Designing a minibinder against a STAS/SEC14 domain-containing protein from Zhouia

The chemical problem at this site was to cover exposed hydrophobic side chains, mostly on helices, while accommodating the threonines and charged residues around them. The target was a STAS/SEC14 domain-containing protein from Zhouia, and the binder was a three-helix miniprotein of 63 residues. None of these binders was made or tested, so every structure and binding effect here is a prediction.

The target sequence: MNEKYKYYYDPNTRILYRAHYGNISIEDIFESWNLAIKNNLIPKDVNGFILDYRDANLNVNLADHKKIIAYFDTREDQFGGKKFAVLVDTPKNTVVPFVIEHTPKHYILKTFTTEEAAIDWMLNNEYP

The starting binder: NEEETEEEKKEREEVKKLLLEVYEEAKKKGDKVQMKLVKILLKVFNGEDDQDEEDFKEIMKLR

Folding the sequences together gives this model.
């Protein structure tokens, strides 16, 4: 199996889910998002994203958090103001997402261990 | 270790400083859950892998 990513869009919540598998490098992250944009996989009315790394190894360096932030910050048409819930279940996979969570940027990111908590966070803030 | 550039060393120091700032802000708010989470992440950052994965998952559920 060569697939590192699986997408699922829930039209009822307008959440775009992306599950990750295996070793995920920064190049994998950028290539996958470039393809998602090119192939129109991101609905215009999307509420936010749930990115699941619980079956993956997030193989990025500490310095990569700046590059990841810049990737999304320079693509405000797609990502500005959007919510990213990142599902992590090991401390190792949490460090870089946690750093991003607490770094100033043009989008919103928060880490969770459960899909249920991420959905609750996503929906309660999107429909005031 | 011996191949770490000055830029990589500076970035690692900046991330550590950020984690410590998050810890101090949690302390001011009395957010003990966040304080515990940052302590776990600092151990990973320092290369001190541990057996706190069950504690980690429980802590994250409380956030």

At the outset, the binder's first helix lay against the target's Leu62, Ala63, Lys66, Phe98 and His102. Its second helix covered the target surface from Pro91 to Phe98, while its third helix and tail reached the target's Asp89 loop and Thr111 strand. Each variant was built on, and compared with, the best design so far, which I will call the template.

1. The first variant changed leucine 18 to isoleucine and glutamate 53 to tyrosine. Leu18, in the first helix, had rested on the target's His102, while Glu53, in the third, had only grazed the target's Thr90 and Pro91. Introducing the pair increased the binder's predicted affinity, and this became the template. Ile18 now met the target's Val99, and Tyr53 lay against Thr90 and Pro91, although the binder's Glu11 lost its salt bridge to the target's Lys66. An aromatic ring probably suited a proline surface better than a carboxylate did, but either change could have supplied the gain.

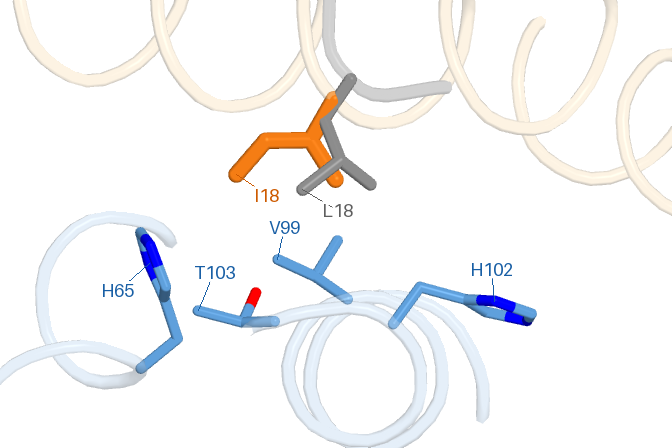
Leucine 18 to isoleucine, with the old side chain in gray, the new one in orange, and the target's His65, Val99, His102 and Thr103 in blue. Only one of the repeated predictions is pictured each time, with dashes for its possible hydrogen bonds; the description keeps to bonds found in a majority of the models.

2. Next came isoleucine 18 to tyrosine and arginine 63 to asparagine. Ile18 had touched the target's Val99. Arg63, the binder's last residue, had formed a salt bridge with the target's Glu101 and hydrogen bonds to its Thr111. Modelling suggested far poorer binding, and the template stayed. The binder could not be placed reliably, so there were no new contacts to interpret. Crowding by the larger tyrosine and loss of the arginine's reach and charge were both plausible causes.

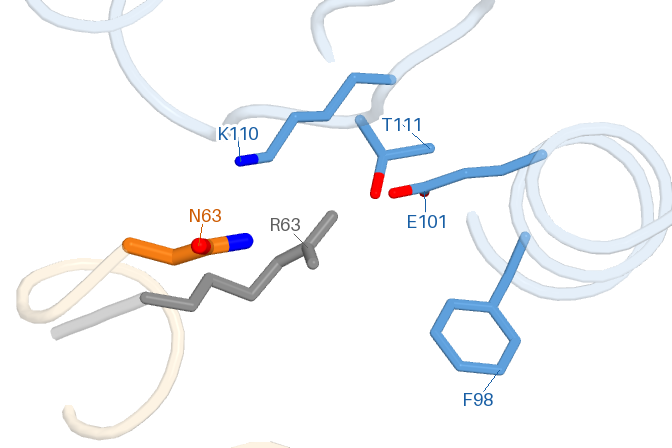
Arginine 63 to asparagine, shown with the target's Phe98, Glu101, Lys110 and Thr111.

3. This variant changed glutamate 14 to glutamine and leucine 41 to serine. Glu14 had paired with the target's Lys66, and Leu41, in the second helix, had nestled among the target's Pro91, Thr94, Val95 and Phe98. With these changes, the binder was predicted to bind much less tightly, and they were dropped. Gln14 kept a hydrogen bond to Lys66, but Ser41 reached only Val95. A small polar side chain probably left the hydrophobic centre underfilled, though the lost salt bridge may also have mattered.

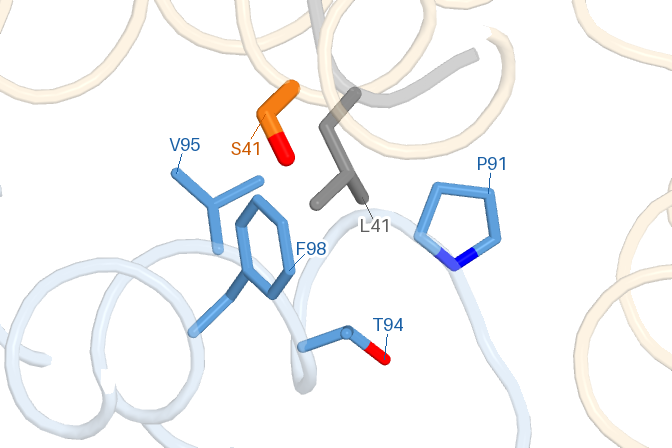
Leucine 41 to serine, among the target's Pro91, Thr94, Val95 and Phe98.

4. Then came glutamate 25 to lysine and phenylalanine 45 to leucine. Glu25, in the first helix, had made no lasting contact, while Phe45, in the second, had leaned on the target's Leu62. In the calculations, the pair appeared to boost binding, and both changes entered the template. Leu45 still met Leu62, and Lys25 stayed off the interface, so the contacts did not explain the gain. An easier fit for leucine, or less negative charge on this acidic binder, might have contributed.

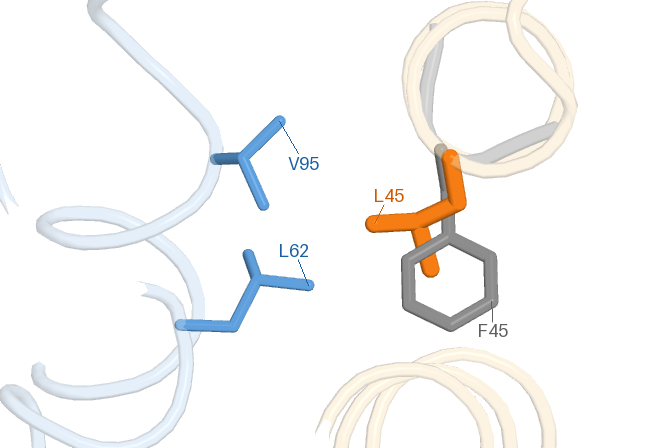
Phenylalanine 45 to leucine, beside the target's Leu62 and Val95.

5. Leucine 45 to valine was paired with isoleucine 59 to proline. Leu45 had touched the target's Leu62, and Ile59, in the third helix, had no regular partner on the target. Following these changes, the modelled complex was less stable, and the template was kept. Val45 still reached Leu62 and Pro59 stayed clear of the target, but the binder's Phe56 lost the target's Thr113, and its Gln34 lost a hydrogen bond to the target's His102. Proline lacks the backbone hydrogen that a helix needs, so I suspect it disturbed the third helix.

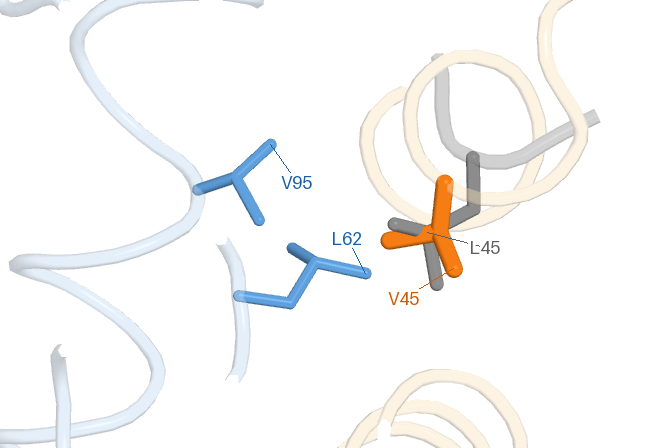
Leucine 45 to valine, beside the target's Leu62 and Val95.

6. Both changes here fell in the third helix: tyrosine 53 to glutamine and phenylalanine 56 to histidine. The old rings had shared the target's Thr90 and Pro91, with Phe56 also reaching its Asp89, Thr94 and Thr113. Introducing the pair decreased predicted affinity, so neither was kept. Gln53 made no lasting contact, and His56 held only Thr90 and Pro91. Farther along the binder, Met60 lost part of its packing and Arg63 its salt bridge, suggesting that the rings had helped seat this whole end.

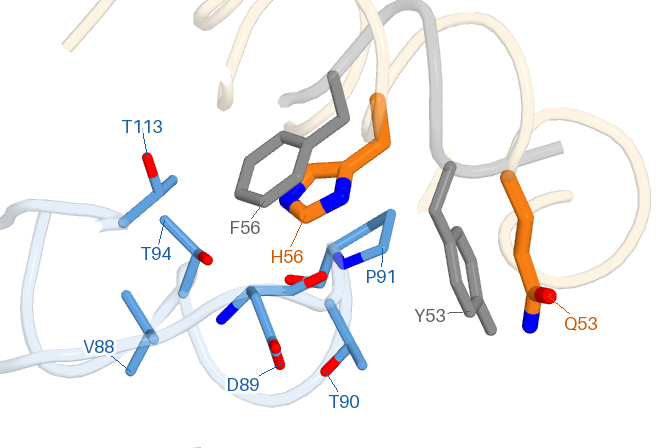
Phenylalanine 56 to histidine and tyrosine 53 to glutamine, with the target's Asp89, Thr90, Pro91, Thr94 and Thr113.

7. Phenylalanine 56 to histidine returned, now with glutamate 11 to aspartate. Phe56 had spanned the target's Pro91 patch, and Glu11, in the first helix, had touched the target's Ala63. Modelling suggested essentially unchanged binding, and the template stood. Asp11 kept Ala63, while His56 lay against the target's Asp89, Thr90, Pro91 and Thr94 and hydrogen-bonded to that last threonine. Histidine thus seemed acceptable with the binder's Tyr53 present, which traced the previous loss to the glutamine or to the combination.

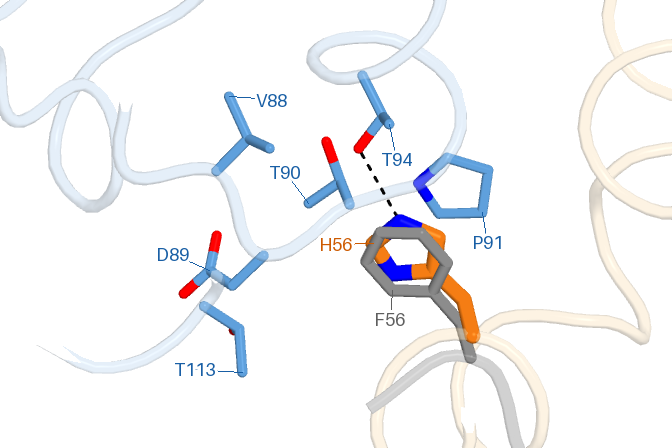
Phenylalanine 56 to histidine, with the target's Asp89, Thr90, Pro91, Thr94 and Thr113.

8. The next changes were valine 44 to glutamine and lysine 57 to histidine. Val44, in the second helix, had covered the target's Pro91, Lys92 and Val95, while Lys57, in the third, had brushed its Asp89 and Thr113. With both changes, the modelled binder appeared to bind about as tightly, and the template remained. Gln44 kept the same partners, perhaps through its methylene groups. His57 settled against Asp89 and Thr113 and hydrogen-bonded to the Asp89 backbone, yet these added contacts brought no net gain.

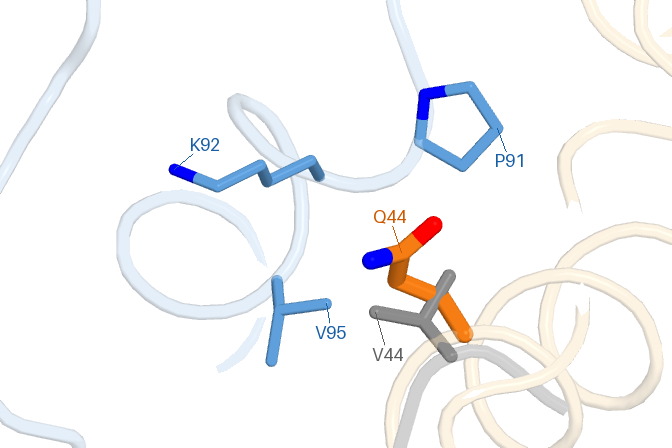
Valine 44 to glutamine, beside the target's Pro91, Lys92 and Val95.

9. Glutamate 11 to aspartate was then combined with tyrosine 53 to phenylalanine. Glu11 had met the target's Ala63, and Tyr53 its Thr90 and Pro91. In the calculations, the pair appeared neutral and was not adopted. Asp11 held Ala63, and Phe53 stayed on Pro91, though no longer on Thr90. The ring at position 53 therefore seemed to matter more than its hydroxyl.

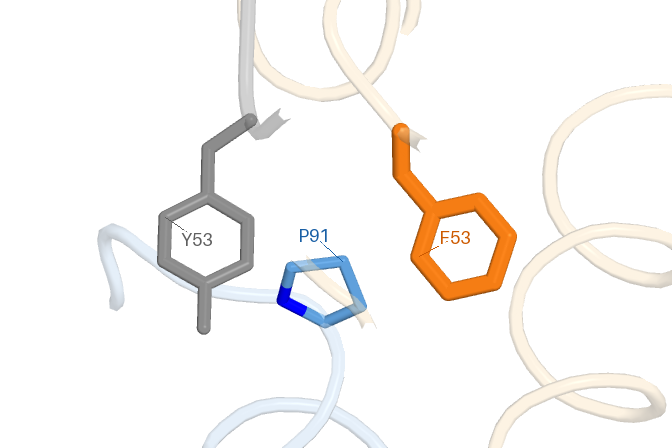
Tyrosine 53 to phenylalanine near the target's Pro91, with the old binder laid onto the new pose.

10. Another variant joined glutamate 11 to aspartate with lysine 57 to histidine. Glu11 had rested on the target's Ala63, and Lys57 had skimmed its Asp89 and Thr113. Following these changes, the complex was predicted to be about equally stable, leaving the template in place. Asp11 retained its contact, while His57 touched Thr113 and hydrogen-bonded to both the backbone and side chain of Asp89. Such bonds may only have repaid the cost of displacing water.

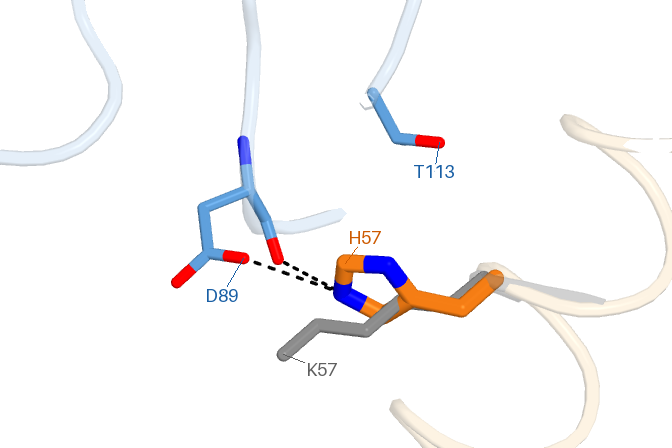
Lysine 57 to histidine, beside the target's Asp89 and Thr113.

11. Tyrosine 53 to phenylalanine came next with arginine 63 to glutamate. Tyr53 had covered the target's Thr90 and Pro91, and Arg63 had linked its Glu101 and Thr111. Introducing these changes lowered the computed affinity, and they were set aside. Phe53 kept both partners, but Glu63 found none, and the binder's Met60 slipped off Thr111. Since phenylalanine had already been tolerated, the likely cause was the charge reversal, which removed the arginine's bonds and offered an acid to an acidic partner.

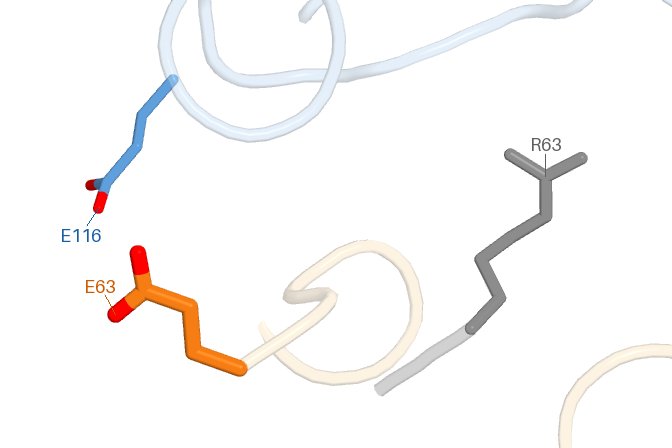
Arginine 63 to glutamate, shown with the target's Glu116 and with the old binder laid onto the new pose.

12. Tyrosine 53 to phenylalanine was also tried with lysine 61 to isoleucine. Tyr53 had lain on the target's Thr90 and Pro91, while Lys61, late in the third helix, had scarcely reached its Thr113 and Thr114. Modelling suggested much the same binding, so the template stayed. Phe53 touched Thr90, and Ile61 only grazed Thr113. Position 61 was probably too peripheral for a hydrophobic side chain to bury much surface.

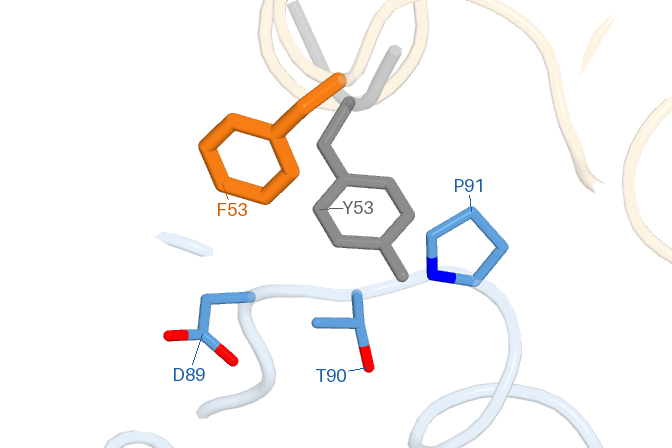
Tyrosine 53 to phenylalanine, beside the target's Asp89, Thr90 and Pro91.

13. This variant changed tyrosine 53 to arginine and phenylalanine 56 to asparagine. Together the old residues had covered the target's Thr90, Pro91 and their neighbours. With these changes, the binder was expected to bind less tightly, and neither went forward. Arg53 had no stable partner, Asn56 hardly reached Pro91, and the binder's Met60 traded the target's Thr111 and Phe112 for its Asp89. As in variant 6, polar replacements at both positions apparently could not supply the broad packing of the original rings.

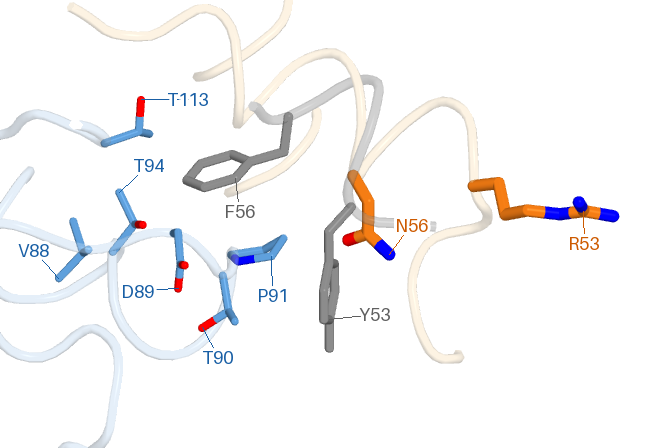
Phenylalanine 56 to asparagine and tyrosine 53 to arginine, with the target's Asp89, Thr90, Pro91, Thr94 and Thr113.

14. Glutamate 21 to lysine accompanied leucine 45 to valine. Glu21, in the first helix, had made no lasting contact, and Leu45 had met the target's Leu62. In the calculations, the pair appeared neutral, and the template was retained. Lys21 stayed off the interface, while Val45 shifted to the target's Val95. Unless the lysine masked a loss, valine was adequate here, which strengthened the case against the proline in variant 5.

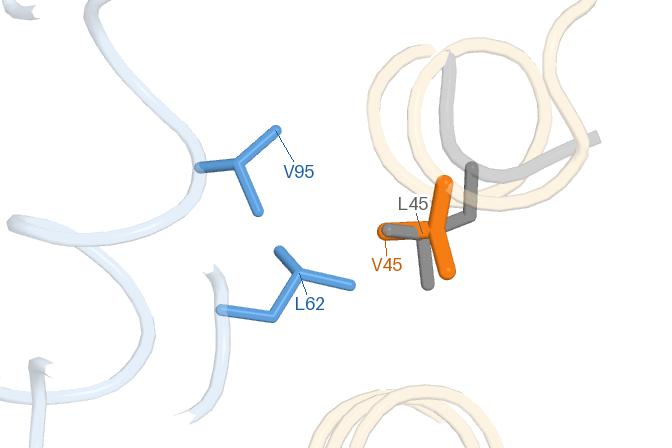
Leucine 45 to valine, shown with the target's Leu62 and Val95.

15. Then came glutamate 11 to lysine and leucine 41 to methionine. Glu11 had touched the target's Ala63, and Leu41 its Pro91, Thr94, Val95 and Phe98. Following these changes, the predicted complex was less stable, and the template held. Both new residues kept those partners, but Lys11 brought a positive charge close to the target's Lys66. That repulsion, the cost of ordering a flexible methionine, or both could account for the loss.

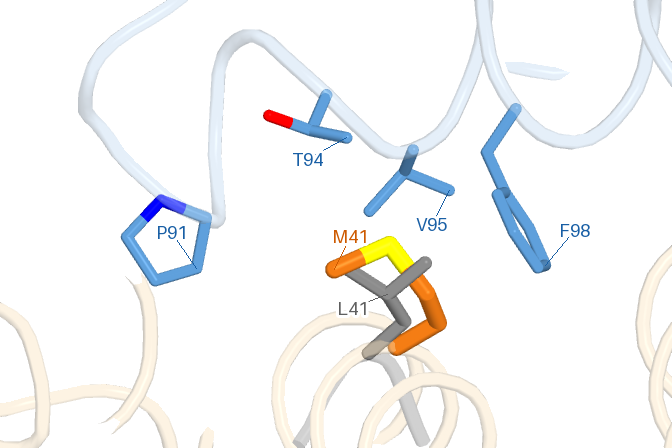
Leucine 41 to methionine, among the target's Pro91, Thr94, Val95 and Phe98.

16. Leucine 20 to asparagine, in the first helix, was paired with aspartate 50 to glutamate, in a loop. Neither old residue had consistently touched the target. Introducing them left predicted affinity about the same, and the template was unchanged. The new side chains also found no partners, which probably explained the lack of effect.

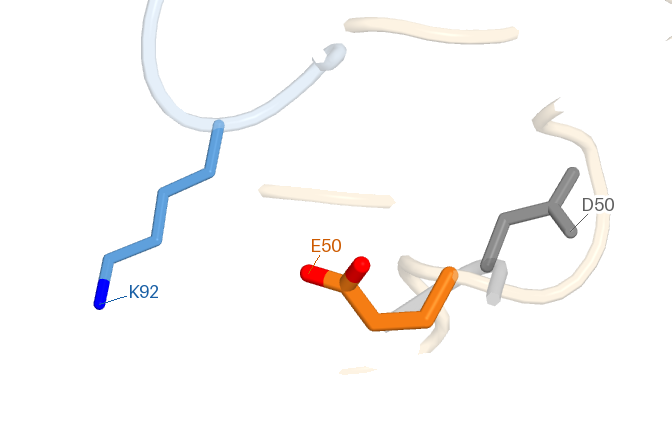
Aspartate 50 to glutamate, shown with the target's Lys92.

17. Arginine 12 to lysine came with lysine 61 to glycine. Arg12, in the first helix, had lain against the target's Leu62, and Lys61 had brushed its Thr113 and Thr114. Modelling suggested roughly unchanged binding, and the template stayed. Lys12 still met Leu62, presumably because either long side chain could offer a hydrocarbon stem. Gly61 made no lasting contact, and the binder's Phe56 lost Thr113 without evident cost.

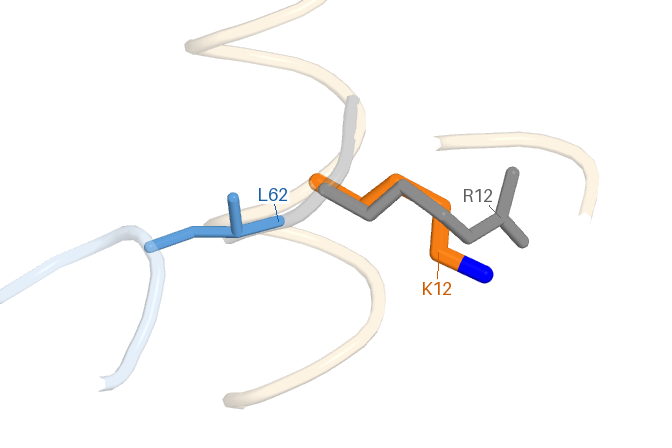
Arginine 12 to lysine, beside the target's Leu62.

The best design overall was variant 4, which carried leucine 18 to isoleucine, glutamate 25 to lysine, phenylalanine 45 to leucine and glutamate 53 to tyrosine. It was predicted to bind better than the starting design, and its interface was modelled with confidence.

Its sequence: NEEETEEEKKEREEVKKILLEVYEKAKKKGDKVQMKLVKILLKVLNGEDDQDYEDFKEIMKLR

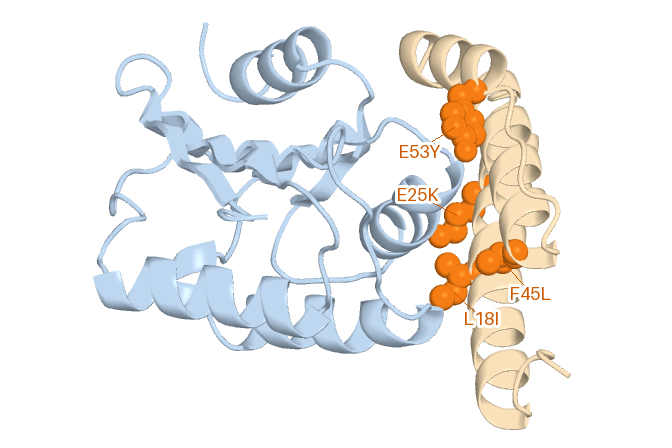
The whole final complex, with the target in pale blue, the binder in pale orange, and the side chains that differ from the start as orange spheres.

So what did this target want from a binder? The predictions favored a hydrophobic centre, with the binder's Leu41 among the target's Pro91, Thr94, Val95 and Phe98. The binder's Leu19, Val22, Leu37 and Val38 also surrounded that phenylalanine, although they were never varied. Aliphatic side chains suited binder positions 18 and 45, facing the target's Val99 and Leu62. Over the target's Thr90 and Pro91, the models preferred rings: tyrosine or phenylalanine at binder position 53, and phenylalanine at 56, where histidine was tolerated alongside Tyr53.

At the rim, the predictions favored complementary charge, with the binder's Arg63 reaching the target's Glu101 and Thr111, and its Glu14 facing the target's Lys66. Extra hydrogen bonds from binder position 57 brought no net benefit. The things to avoid in the binder, each inferred from paired changes, were a small polar residue at 41, loss of the ring at 53 together with a polar residue at 56, replacement of Arg63, and proline in the third helix. Tyrosine at 18, lysine at 11 and methionine at 41 also remained suspect.